A nanobody against archaeal ribosomal protein uL29

The target was the archaeal large ribosomal subunit protein uL29: MKLQELREMDEKELAEKIEELKAELRQVVSEIGKGGMVENPMRKRELRKEIARAYTVLTEKRRQKK

The starting nanobody, numbered sequentially rather than by an antibody scheme, was: EVQLVESGGGLVQPGGSLRLSCAASGFTFGGWRMSWVRQAPGKGLEWVATISQDGGTIDYVDSVQGRFTISRDNAKKSLYLQMNSLRAEDTAVYYCARIMGPYRGGGIRISKRGQGTLVTVSS

Here is the predicted structure of the unmutated complex.
């Protein structure tokens, strides 16, 4: 997801998006733990990067809210 | 508030075609995977199709593969379902849904959905 799209989200939508990304990461990790083939092995790394970026934007929004 | 409004349903004969539309508002449409799900009378929700944020990844349930086409227009905040070669078993209320997580054989999790549009396929 592009940084500009995250910055267009308000704090509530961004929190929902972070929870969605975490849910996707848990599912990807669960598929690995079941011993199955992961169709996109880079997806775990990409999700972690997306989550980190989303938290950065959330922190920015909370500081600006003052 | 998040709103999803489906339209384009109706009565059609077997073999016919319909195009469903979904107008989205109140959220960053291009940032979310979107799906069509349907509910036949007296049955539970069935996943039909999913499209990624940029439209680059698309999946269908086997029973509609080759007959239905999901698409999106992020500039218009709209989701579409072109349904061709309709069959009686396609009769259902069709819902536009914003989903959580990937749909890859795991359960679909619906974050928001509309009120639906009825498709009836009957002779």
């Amino acid at each position: 997801m592009k940084l500009q799209e995250l910055r267009e989200m308000d704090e509530k939508e961004l929190a929902e998006k972070i929870e969605e990304l975490k849910a996707e990461l848990r599912q990807v990790v669960s598929e690995i733990g079941k011993g199955g083939m992961v169709e996109n092995p880079m997806r775990k790394r990409e999700l972690r990067k997306e989550i980190a970026r989303a938290y950065t934007v959330l922190t920015e929004k909370r500081r600006q809210k003052k | 508030e998040v709103q999803l409004v489906e339209s384009g349903g109706g009565l059609v004969q077997p073999g016919g075609s319909l195009r469903l539309s979904c107008a989205a508002s109140g959220f960053t449409f291009g940032g979310w995977r979107m799906s069509w799900v349907r509910q036949a009378p007296g049955k539970g929700l069935e996943w039909v199709a999913t499209i990624s944020q940029d439209g680059g990844t698309i999946d269908y349930v086997d029973s509609v593969q080759g007959r239905f086409t999901i698409s999106r227009d992020n500039a218009k905040k709209s989701l579409y379902l072109q349904m061709n070669s309709l069959r009686a078993e396609d009769t259902a209320v069709y819902y536009c849904a914003r989903i959580m997580g990937p749909y890859r054989g795991g359960g679909i999790r619906i974050s928001k959905r509309g009120q639906g549009t009825l498709v009836t396929v009957s002779s």

All structures, and all gains, losses and ties in binding, were computed rather than measured.

The first variant, R98K with M100K, left predicted binding about the same. In the binder's CDR3 loop, lysine preserved the salt bridge from position 98 to target E16, whereas K100 only grazed target E20, against which methionine had packed. The starting design remained the incumbent.

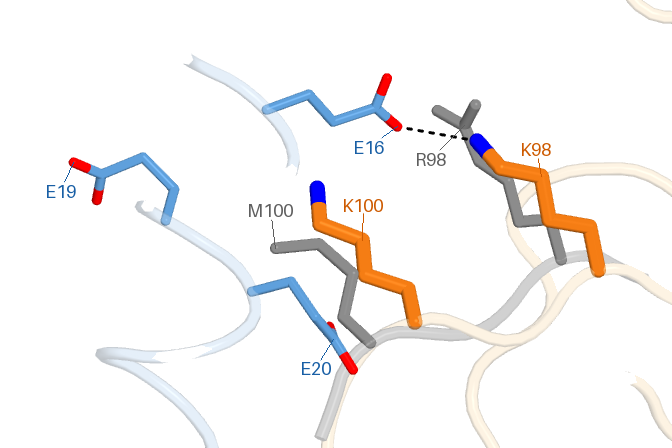
M100K and R98K with target E16, E19 and E20, showing old side chains in gray, new ones in orange and target residues in blue. Here and below, any dashes link polar atoms that lie close in one sampled model; only those that persist from model to model count as bonds in the text.

G30N, W32H and G106L together were predicted to destabilize the complex, and no reliable binding geometry emerged. In CDR1, W32 had hydrogen-bonded to target E13 and lain against E16, K17 and E20. Histidine would cover less of that helical surface, a plausible but unisolated cause.

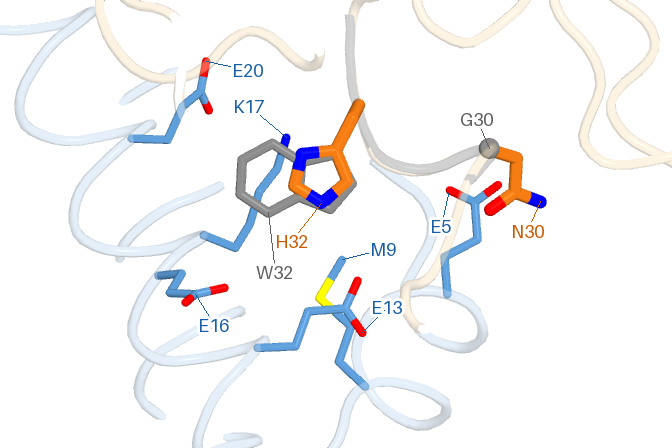
W32H and G30N, overlaid on the earlier pose, with target E5, E13, E16, K17 and E20.

Y103P strengthened predicted binding and became the incumbent. Neither residue at this CDR3 position touched the target consistently, so direct contacts did not explain the gain. Proline restricts the backbone and may have favored a loop shape suited to binding.

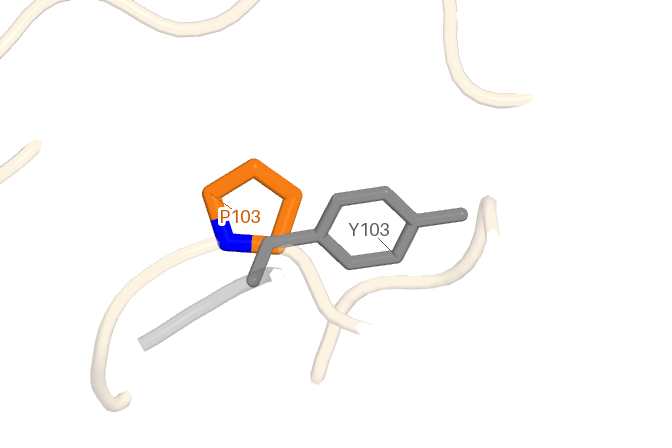
Y103P, with no target residue near enough to be drawn.

With R33N and R109M, predicted binding was far weaker, and the nanobody's placement became uncertain. R33 in CDR1 had formed salt bridges with target E20 and E24, though it lay near the like-charged target R43; R109 in CDR3 had merely brushed target A23. Short, neutral asparagine may have been a poor partner for the glutamates.

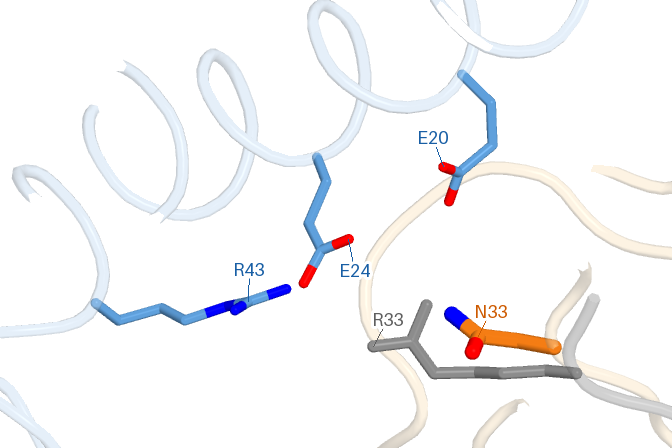
R33N with target E20, E24 and R43.

G101P was predicted to destabilize the complex severely, leaving no dependable pose. The backbone of this CDR3 glycine had hydrogen-bonded to target E20. Proline lacks an amide hydrogen and cannot adopt many of glycine's conformations, and either property could have broken that bond.

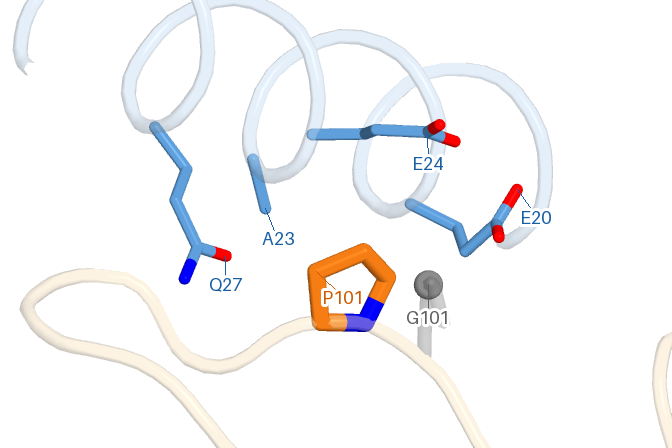
G101P, overlaid on the earlier pose, with target E20, A23, E24 and Q27.

Combining G31F, M100G and R104K made predicted binding much weaker. Previously, the backbone of G31 in CDR1 had bonded to target K17, while M100 and R104 in CDR3 had rested on target E20 and Q27, respectively. Crowding at 31 or lost packing at 100 could have contributed, but the new contacts were uncertain.

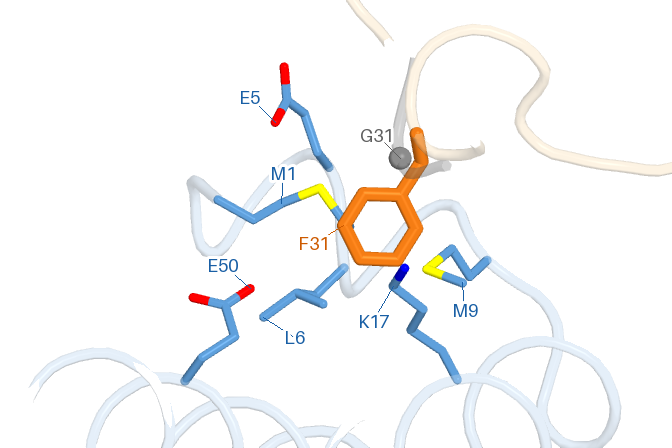
G31F with target M1, E5, M9 and K17.

R98K paired with R104S weakened predicted binding. K98 retained the salt bridge to target E16, and S104 replaced packing against target Q27 with a backbone hydrogen bond. Elsewhere, binder R33 lost both salt bridges and its proximity to target R43, suggesting a wider shift of the interface.

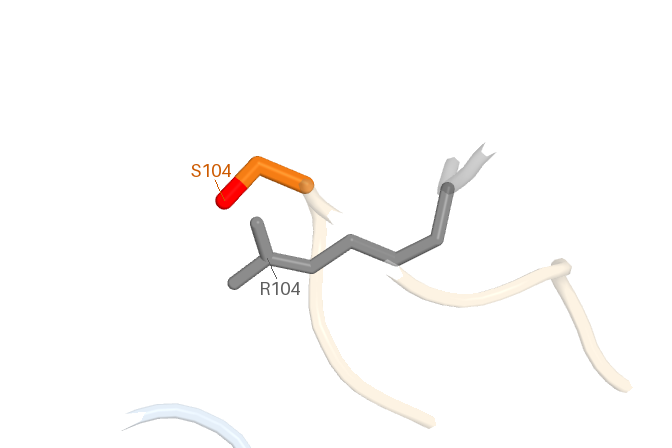
R104S, with the old binder overlaid on the new pose and no target residue near enough to be drawn.

The variant carrying F27L and R104G was predicted to destabilize the complex greatly. Position 27 in CDR1 remained at the fringe of target E13, but glycine at 104 gave up the contact with target Q27. New packing between binder W32 and target M9 apparently did not compensate.

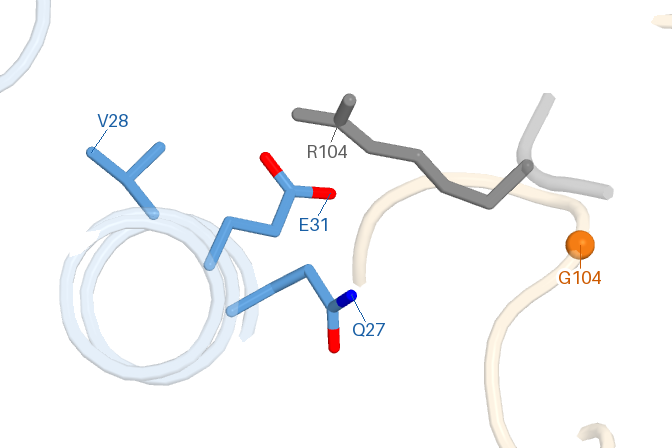
R104G with target Q27, V28 and E31.

Predicted binding was weaker with R104L alone. Leucine still lay against target Q27, which suggested that arginine supplied more than packing. Its length and positive charge may have suited a site close to target E31.

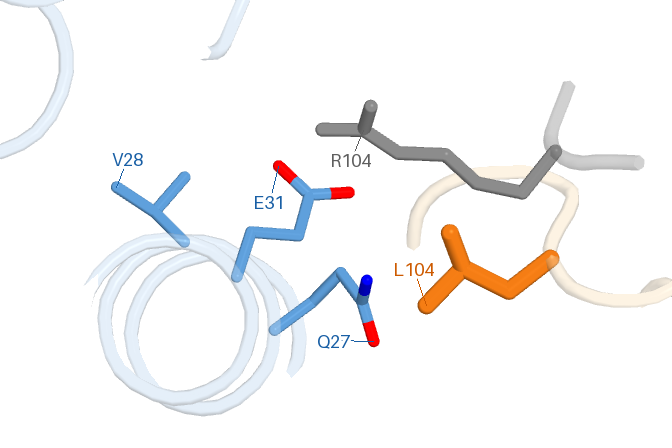
R104L with target Q27, V28 and E31.

W32L and R98Y sharply weakened predicted binding, and the variant could not be placed with confidence. Leucine lacked the broad ring that had spanned target E16, K17 and E20, while tyrosine could not reproduce the salt bridge from R98 to target E16. Either loss might have dominated.

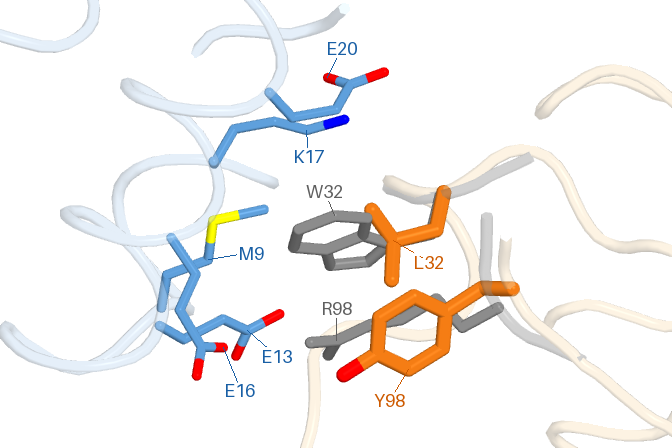
W32L and R98Y, overlaid on the earlier pose, with target E13, E16, K17 and E20.

G31Y with R98E was predicted to destabilize the complex strongly, and its geometry was unresolved. The charge reversal at 98 would turn attraction to target E16 into repulsion. Tyrosine also added bulk where the glycine backbone had bonded to target K17.

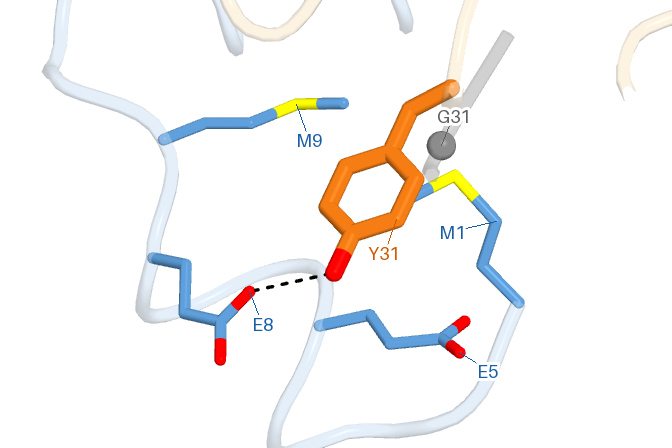
G31Y with target M1, E5, E8 and M9.

For G30N with M100S, predicted binding was weaker. Position 30 in CDR1 lost its marginal contact with target E5, while serine at 100 still met target E20. Serine offers less nonpolar surface than methionine, but these modest contact changes did not clearly explain the result.

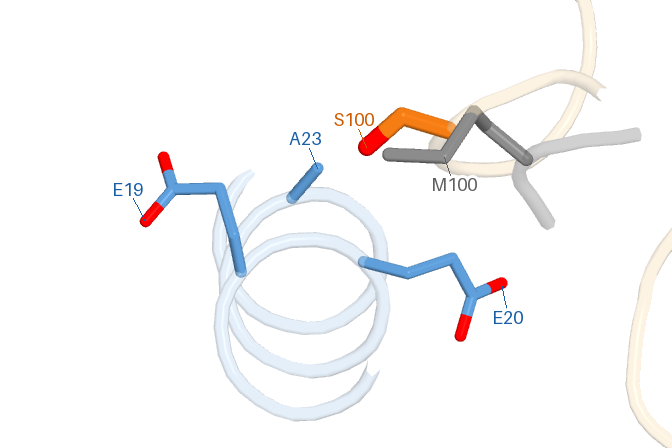
M100S with target E19, E20 and A23.

The single mutation F27K gave far weaker predicted binding and no trustworthy pose. Phenylalanine had scarcely reached target E13, so lost contact was an unlikely explanation. An aromatic residue here often supports the CDR1 fold, a role that lysine would fill poorly.

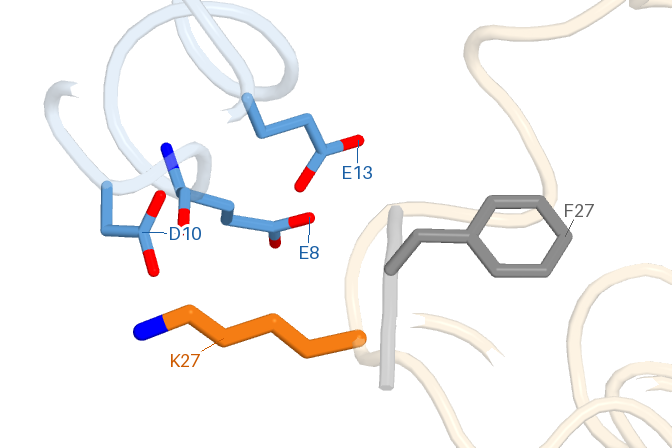
F27K, overlaid on the earlier pose, with target E8, D10 and E13.

G101K, P102A and R109E, all in CDR3, were predicted to destabilize the complex. Position 101 traded its backbone bond to target E20 for packing against Q27. Alanine at 102 lost proline's contact with target E24 and only skimmed Q27, and E109 had no lasting partner. The loop seemed to have loosened its hold on the acidic patch.

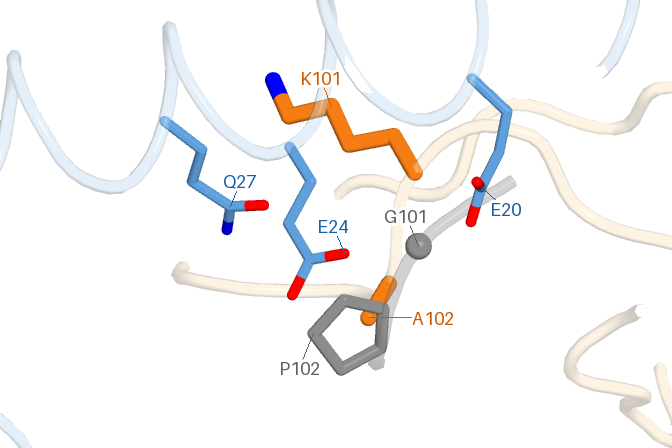
G101K and P102A with target E20, E24 and Q27.

G30S and S111D were predicted to stabilize the complex, and both joined Y103P in the incumbent. Serine made a hydrogen bond to target E5, which glycine had hardly touched, whereas position 111 in CDR3 had no consistent contact before or after. A small hydroxyl group suits a carboxylate partner, although the two mutations were not tested apart.

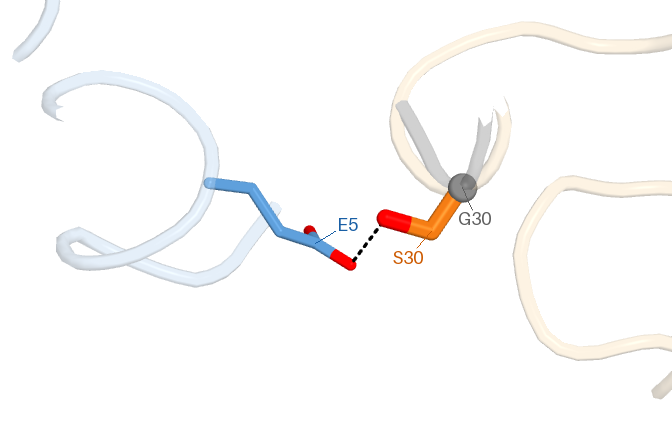
G30S with target E5.

Adding R33H, P102L and G107R made predicted binding stronger, and all three were carried forward. H33 hydrogen-bonded to target E24, giving up arginine's salt bridges but also its likely repulsion from target R43. Position 102 exchanged packing against target E24 for a backbone hydrogen bond to Q27, while 107 in CDR3 remained without a steady partner. Binder Q53 in CDR2 also gained contact with target M1. No single mutation could be credited.

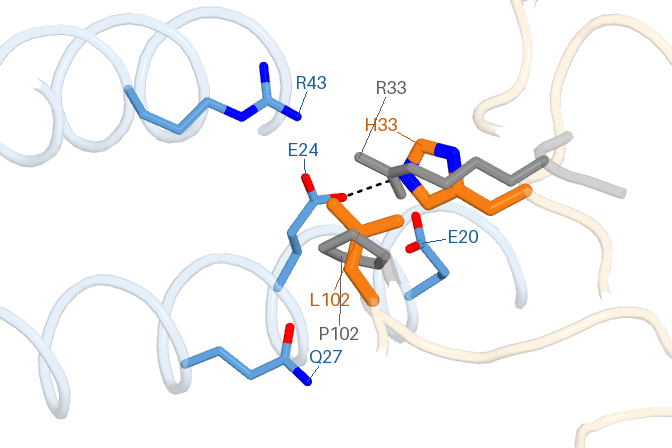
R33H and P102L with target E20, E24, Q27 and R43.

G31A with L102F weakened predicted binding. The backbone bonds to target K17 and Q27 both survived, but binder Q53 lost its packing against target M1. Added bulk at either position may have nudged the partners out of register.

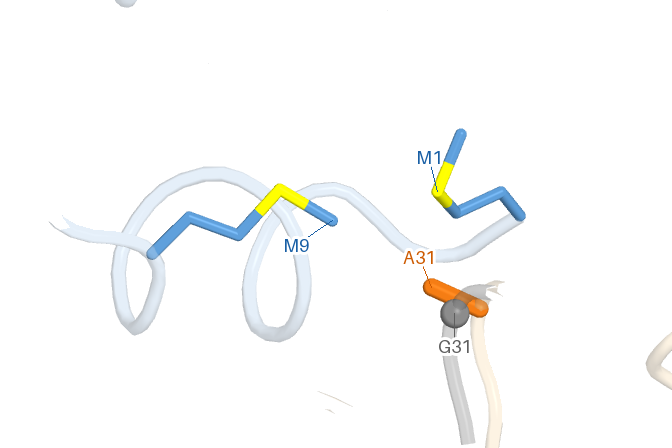
G31A with target M1 and M9.

The best design therefore carried G30S, R33H, P102L, Y103P, G107R and S111D. Its interface was modelled with confidence, and its predicted binding was far stronger than that of the starting nanobody.

Its sequence was: EVQLVESGGGLVQPGGSLRLSCAASGFTFSGWHMSWVRQAPGKGLEWVATISQDGGTIDYVDSVQGRFTISRDNAKKSLYLQMNSLRAEDTAVYYCARIMGLPRGGRIRIDKRGQGTLVTVSS

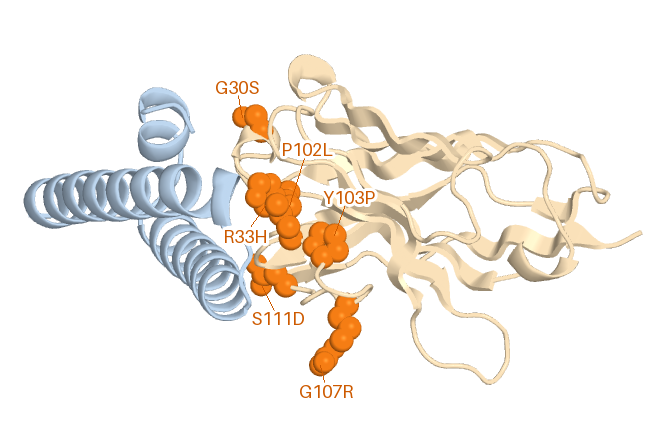
The final complex, with the target in pale blue, the binder in pale orange and side chains that differ from the start as orange spheres.

On this largely helical, glutamate-rich surface, the predictions favored hydrogen bonding, broad packing and selectively placed positive charge. In CDR1, T28, S30 and H33 supplied polar partners for target E13, E5 and E24, respectively, and the large ring of W32 covered target E13, E16, K17 and E20. Q53 in CDR2 engaged target M1 and E5. In CDR3, the favored arrangement placed a cation at 98 opposite target E16, methionine at 100 against target E19 and E20, and arginine at 104, which in the final model packed against target Q27 and formed a salt bridge with E31. Backbone bonds came from binder G31, G101 and L102, and proline was preferred to tyrosine at 103 despite making no steady contact.

The predictions most clearly disfavored lysine at binder position 27, proline at 101 and leucine at 104. Combined mutations also argued, less directly, against enlarging G31, shrinking W32 or M100, and removing the positive charge at 98. An acidic target did not call for a cation everywhere: at position 33, near target R43, the best design used a hydrogen bond instead.